Scientist: The target is a response regulatory domain-containing protein from an unclassified Sphingobacterium, possibly just one domain of it. The site combines helical surface with neighbouring loops.

Target sequence: MEFIKCIIVDDEINSIQNLERLIKTIPQLEIVGTFLNATEAISFVEKNEVYLVFLDINMIDLSGFEAAKRLPDKKIIFTTGFASYALDSYSLENVVDYLLKPILFEDLTRAVKKANKLFVVENHFYLLNNDLYLAYRENGIDRKISFTSISHIETKNNYSLVYLENKMITVPIPLWELERTLPESKFIRINKSTVVNLMKVIDDDKTKHLVMIGGKKLIFTGPYRRKNAEKMIDSP

Starting 74-residue minibinder: SGEVDAEQVAELLFEFLDNALEVAERYMDAPSARRFLRALADEFIRRVRRNEELSRADKRYLVEQLEKKKRRLQ

Predicted starting complex, target first:
Amino acid sequence: MEFIKCIIVDDEINSIQNLERLIKTIPQLEIVGTFLNATEAISFVEKNEVYLVFLDINMIDLSGFEAAKRLPDKKIIFTTGFASYALDSYSLENVVDYLLKPILFEDLTRAVKKANKLFVVENHFYLLNNDLYLAYRENGIDRKISFTSISHIETKNNYSLVYLENKMITVPIPLWELERTLPESKFIRINKSTVVNLMKVIDDDKTKHLVMIGGKKLIFTGPYRRKNAEKMIDSP
Amino acid sequence: SGEVDAEQVAELLFEFLDNALEVAERYMDAPSARRFLRALADEFIRRVRRNEELSRADKRYLVEQLEKKKRRLQ
């Protein structure tokens, strides 16, 4: 289960140590690096998973404002020893909050609350890991289908036909793309056009087809059987 | 100076869980969303127990609060 991965960037080691101590008491945050300069921090972010950056504004090598522009996909909480930098003269879309040094725990928790809310909204796929829904957008409306309700999925051009117990739903996502979001332990591709939910298989003839709950027979032959042989030894 | 306050940590954890429940309910049925949130609360309990910066009293308080929250997700 993944949480908020963060880094601390500040050219003063005492500032890093003080903030690190406070952050370590917050279970939602994981410090994955600390950096004395912006250049090293930017290089690390390019190669590693980071969501939140605690970023000192007044650094020698590169100002925090310039560093933040190079990190547009990351959430920024600025830290500063100077109240004048906390003014709204800079409008960067990825800045969550400003913290005046010395950082009080109550000010840190205020900033972290904002980051928490953004993280939950933006990372819902990581939070929904055991009972994932198939999520899609239809006519501007967000829709969802529980994975446990799906029997099988068939391709239709750039659409997927999602079969439930007593109905079929057309999803505007091609099967190859939709398949990448399905749990691999529960869903397998059985031919060029069909993915099945293993939990909905009631019989397997071992050569030609599977029988789904409700009695529908689906073609399962050739290289697809070989690729999935281990998963099919003892179908639920 | 910035002294750690366990009640503020608990508030952070609860707001995270409440926001996560709201998002989960957009994508799964209520029993599934609650089961997921109970698993998330268990992970927070594990992290609190293994934490090296929190006092024993703060850990006890936070675990008690998370267990209460978890029971309300039944």

Colleague: The structures are computed, and every verdict on binding comes from a prediction about the interface, with nothing measured. Each variant carries swaps in the binder and is compared with the reference, the best design so far.

Scientist: Take L to Y at position 13, F to Q at 36 and L to V at 54. L13 touches target P27 and Q28, F36 target L127 and L128, and L54 target T25. What happens?

Colleague: Predicted affinity decreases sharply. Q36 has no steady partner, V54 keeps T25, and binder positions 12, 13 and 16 all lose contacts with target Q28. Polar glutamine probably suits the leucine patch poorly, though the larger tyrosine could also be responsible.

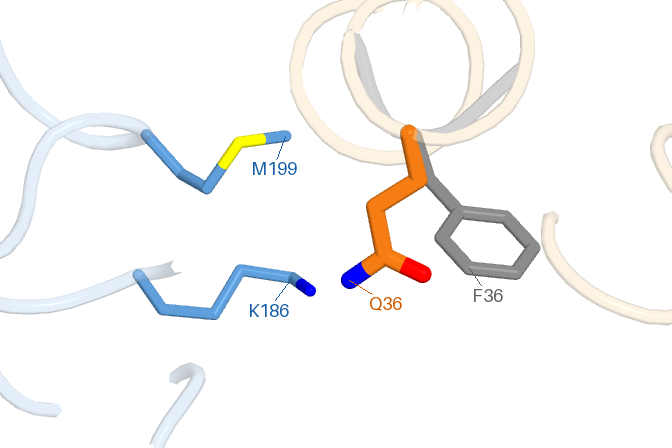
F36Q near target K186 and M199, with the old binder laid onto the new pose, the old side chain gray, the new one orange and target residues blue. These views use one predicted model apiece and draw its polar contacts as dashes; the text counts only contacts that most of the models share.

Scientist: What about F to M at position 16 and E to K at 53? In the first helix, F16 reaches target Q28, N116, F119, V120 and L127, while the loop residue E53 meets target K24.

Colleague: There is a large decrease in predicted affinity. The variant cannot be placed reliably, so its contacts are unknown. Losing a broad aromatic ring and putting lysine beside lysine are both plausible costs.

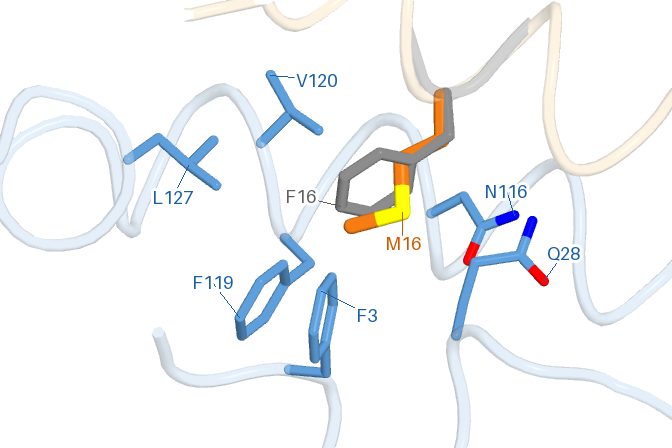
F16M laid onto the earlier pose, with target F3, Q28, N116, F119, V120 and L127.

Scientist: And Q to L at position 8 with A to S at 20? Q8 lies against target F105 and E106, and A20 only grazes target V120.

Colleague: Predicted affinity increases, making this the reference. Both positions keep the same partners. Leucine may offer the F105 ring a better nonpolar surface, but its effect cannot be separated from the serine's.

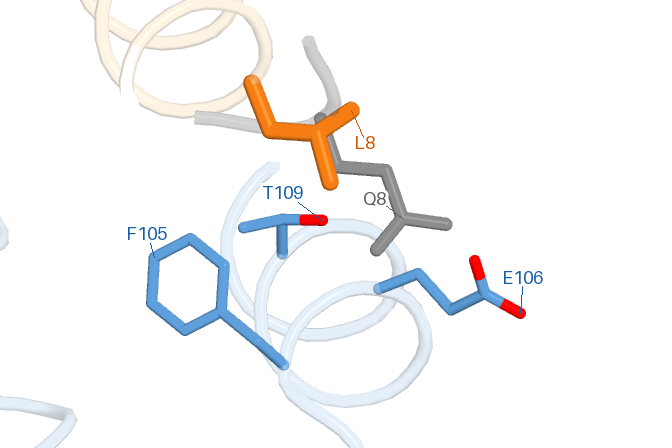
Q8L with target F105, E106 and T109.

Scientist: Consider R to M at position 47 and E to K at 53. From the second helix, R47 touches target F3 and hydrogen-bonds to the backbone of target P27. E53 sits by target K24.

Colleague: Predicted affinity decreases steeply. M47 touches F3 and P27, but its side chain cannot donate that hydrogen bond. K53 stays beside K24, where like charges may repel.

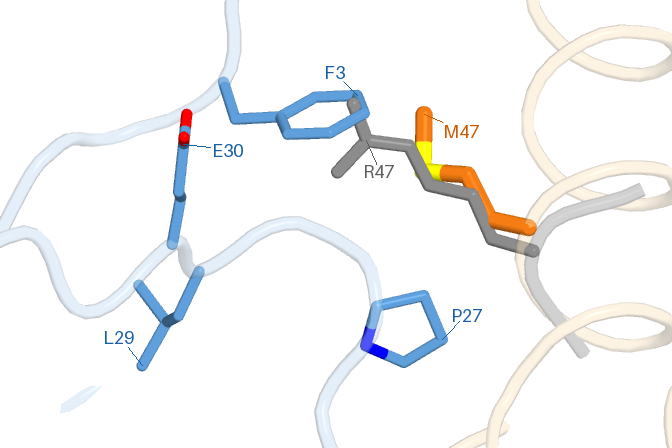
R47M with target F3, P27, L29 and E30.

Scientist: How about L to M at position 13, A to V at 24 and E to D at 53? L13 contacts target P27 and Q28, A24 has no regular partner, and E53 contacts target K24.

Colleague: This brings a decrease in predicted affinity. V24 makes no lasting contact and D53 retains K24. M13 loses Q28, as tyrosine did, hinting that leucine's shape fits this loop better.

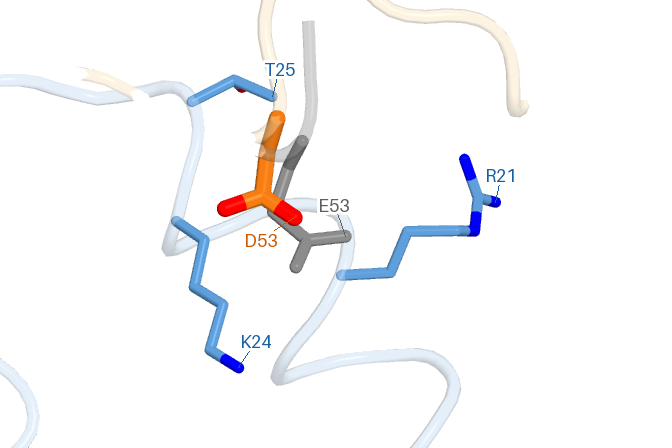
E53D with target R21, K24 and T25.

Scientist: Suppose we combine L to A at position 12, F to T at 16 and E to R at 43. L12 rests on target I26, T109, V112 and K113, with a backbone hydrogen bond to target Q28. F16 covers target Q28, N116, F119 and V120, and E43 touches target F3.

Colleague: Predicted affinity decreases. The pose shifts, with T16 hydrogen-bonding to Q28 and N116, and R43 forming a salt bridge with target E2. A12 keeps only K113 and the backbone bond. The new polar contacts apparently do not repay the lost hydrophobic packing.

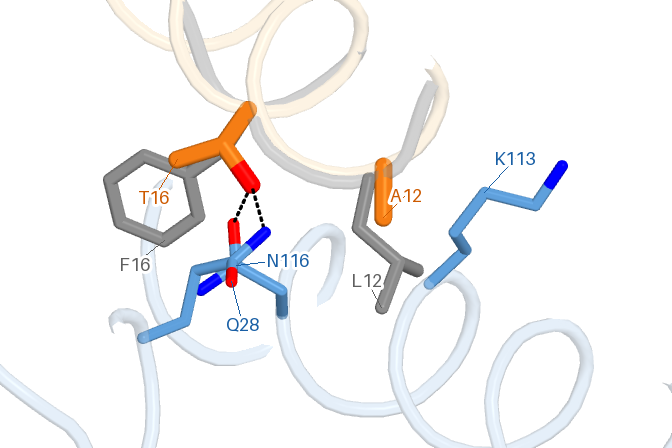
F16T and L12A with target Q28, K113 and N116, the old binder laid onto the new pose.

Scientist: What of D to N at position 5, V to I at 9 and E to D at 15? D5 and V9 touch target F105, and E15 has a salt bridge with target K113.

Colleague: An increase in predicted affinity makes this the reference. N5 stays on F105, while I9 adds target T25. D15 still touches K113, but the salt bridges from binder positions 11 and 15 disappear. Isoleucine's extra carbon may improve the packing, though any of the three swaps could contribute.

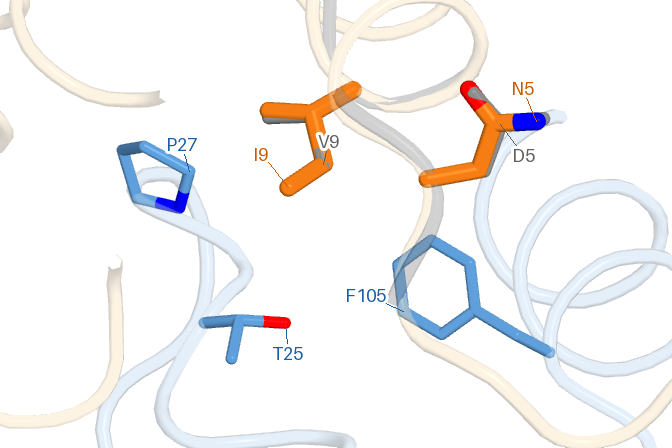
V9I and D5N with target T25, P27 and F105, the old binder laid onto the new pose.

Scientist: Then V to E at position 4, N to D at 5 and L to M at 12? V4 contacts target T25 and F105, N5 also meets F105, and L12 occupies its pocket by target I26 and V112.

Colleague: Predicted affinity decreases greatly. E4 loses both partners, and D5 keeps F105. M12 retains the pocket, but the backbone bond to target Q28 is gone. That loss, or the added charge near F105, could be the cause.

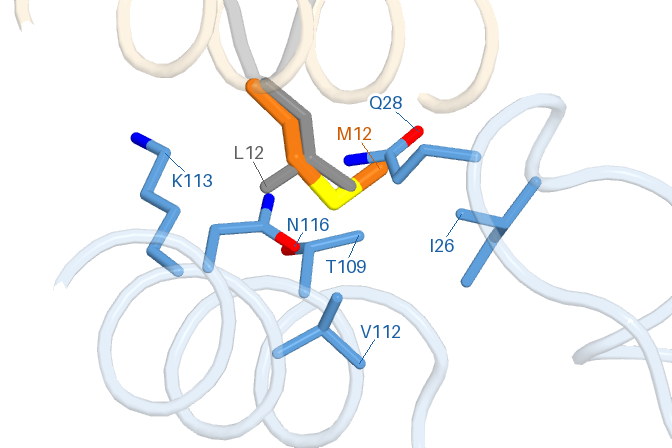
L12M with target I26, Q28, T109, V112, K113 and N116.

Scientist: Take A to E at position 24 and F to Y at 44. A24 has no consistent contact, and F44 lies on target P27 and Q28.

Colleague: The pair decreases predicted affinity. E24 reaches target L127, Y44 keeps both partners, and the pose moves. A charge beside leucine or the added hydroxyl may be awkward to accommodate.

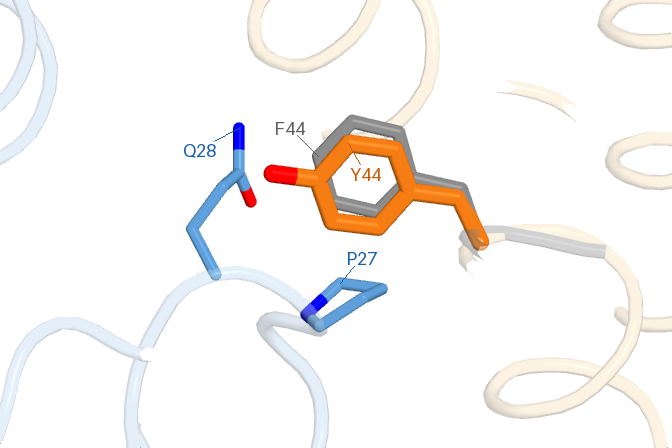
F44Y with target P27 and Q28, the old binder laid onto the new pose.

Scientist: And D to P at position 29 with F to I at 36? D29, in a loop, brushes target E184, while F36 touches target L127 and L128.

Colleague: Predicted affinity is essentially unchanged, and the reference stays. P29 has no steady contact, and I36 keeps only L127. A smaller hydrophobic side chain seems adequate here, where the glutamine variant lost the patch entirely.

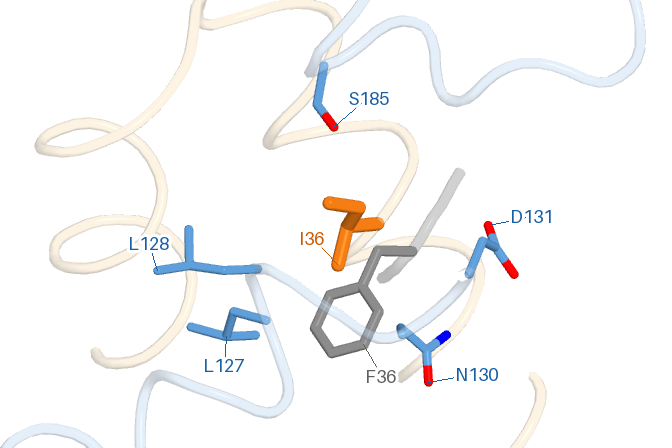
F36I with target L127, L128, N130, D131 and S185.

Scientist: How do S to Q at position 1, L to I at 8 and S to R at 32 fare? S1 skims target L104, F105 and E106, L8 rests on the latter two, and S32 has no stable partner.

Colleague: They decrease predicted affinity. I8 adds target T109, Q1 just reaches L104, and R32 grazes target D131. These contacts do not explain the result.

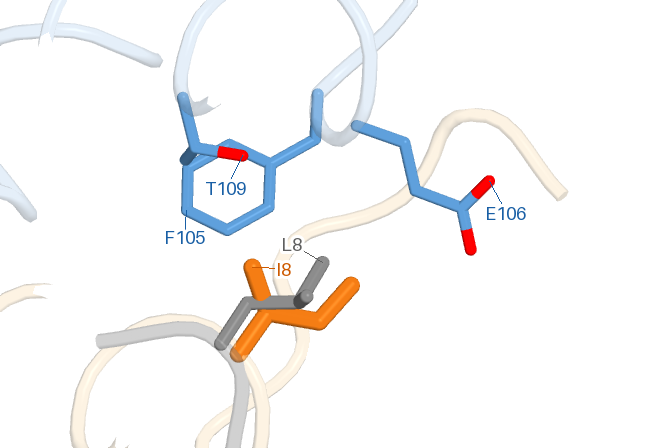
L8I with target F105, E106 and T109.

Scientist: What about E to R at position 3, F to I at 16 and E to S at 43? E3 brushes target F105, F16 spans target Q28, N116, F119 and V120, and E43 meets target M1.

Colleague: The decrease in predicted affinity is large. I16 keeps only N116 and V120, while R3 and S43 make glancing contacts. Isoleucine probably cannot cover as much as the ring does.

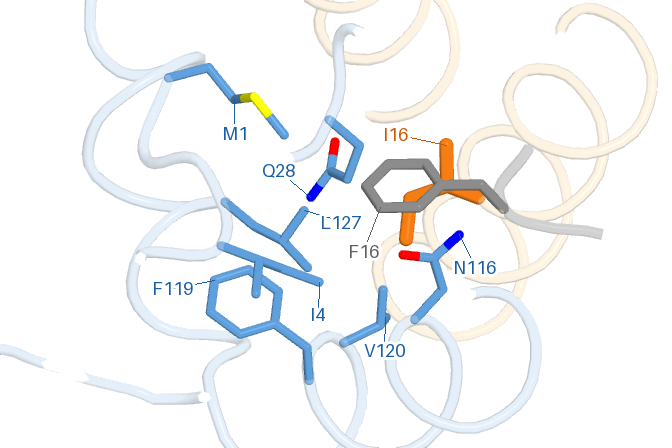
F16I with target M1, I4, Q28, N116, F119, V120 and L127.

Scientist: Suppose F to I at position 16 comes with L to I at 12 and E to A at 53. The old residues sit by target F119, V112 and K24, respectively.

Colleague: Again predicted affinity decreases sharply. I16 touches only target Q28 and N116. I12 stays in the pocket but loses its backbone bond to Q28, and A53 touches target K24 and T25. Side chains that branch close to the backbone may seat this stretch of helix poorly.

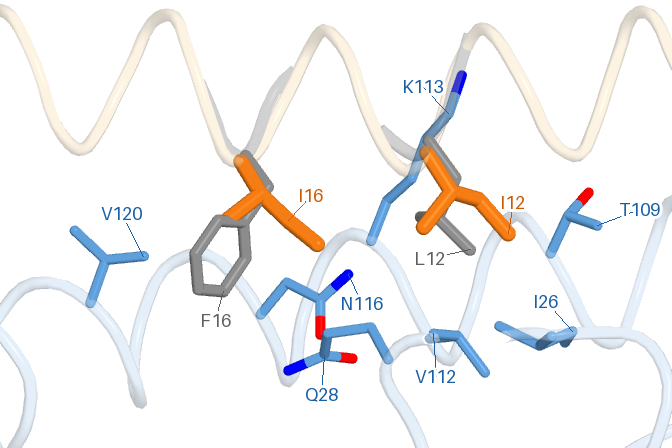
L12I and F16I with target I26, Q28, T109, V112, K113, N116 and V120, the old binder laid onto the new pose.

Scientist: And F to R at position 16, S to L at 20 and R to K at 47? F16 has its usual partners, S20 grazes target V120 and L127, and R47 touches target F3 and bonds to the target P27 backbone.

Colleague: Predicted affinity decreases by a wide margin. L20 settles against V120 and L127, and K47 bonds to the backbones of target P27 and L29. R16 bonds to the target E2 backbone but loses target N116 and V120. A charge in this partly hydrophobic spot may outweigh the added contacts.

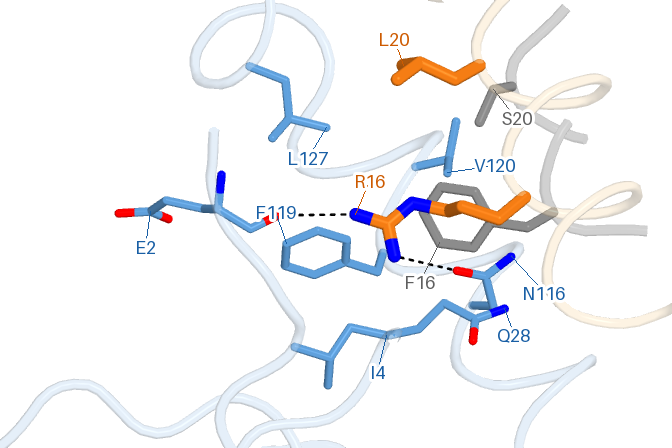
F16R and S20L with target E2, I4, Q28, N116, F119, V120 and L127.

Scientist: What of I to V at position 9 and V to A at 48? I9 contacts target T25 and F105, and V48 lightly touches target P27.

Colleague: Trimming both decreases predicted affinity. V9 loses T25, and A48 has no steady contact. That fits a benefit from isoleucine at 9, although the second swap prevents a clean test.

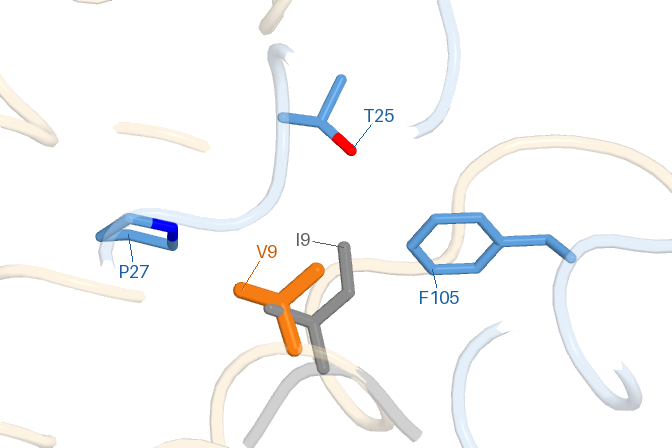
I9V with target T25, P27 and F105.

Scientist: Which design is best overall?

Colleague: The one carrying D to N at position 5, Q to L at 8, V to I at 9, E to D at 15 and A to S at 20. Its predicted affinity is far above the start's, and its interface is modelled with confidence.

Final sequence: SGEVNAELIAELLFDFLDNSLEVAERYMDAPSARRFLRALADEFIRRVRRNEELSRADKRYLVEQLEKKKRRLQ

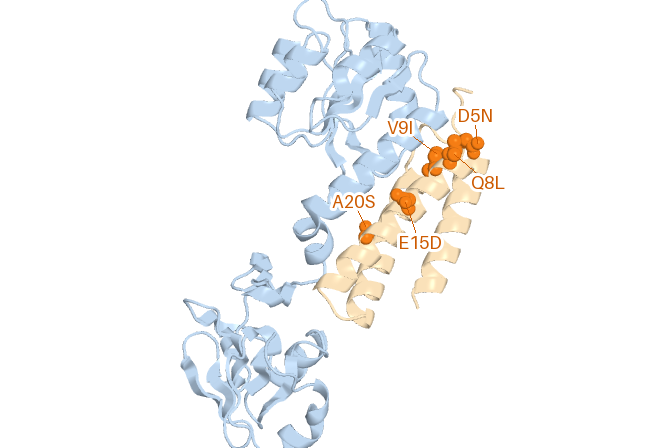
The final complex, with the target pale blue, the binder pale orange and side chains that differ from the start as orange spheres.

Scientist: So what does this target want from a binder?

Colleague: The predictions favor a largely hydrophobic first helix, though swaps always come in groups, so each preference is an inference. Binder V4, L8 and I9 gather around target F105. L12 fills the pocket by target I26 and V112 while its backbone bonds to target Q28, and aromatic F16 spans from Q28 to target F119 and V120.

Around the target's P27 loop, they favor binder L13 and F44, with a hydrogen-bond donor such as arginine at 47. Position 36 seems to need a hydrophobic side chain for target L127, while salt bridges to target K113 appear dispensable. They argue against replacing binder L12 or F16, adding negative charge at position 4, putting lysine at 53 beside target K24, or trading hydrophobic packing for polar contacts.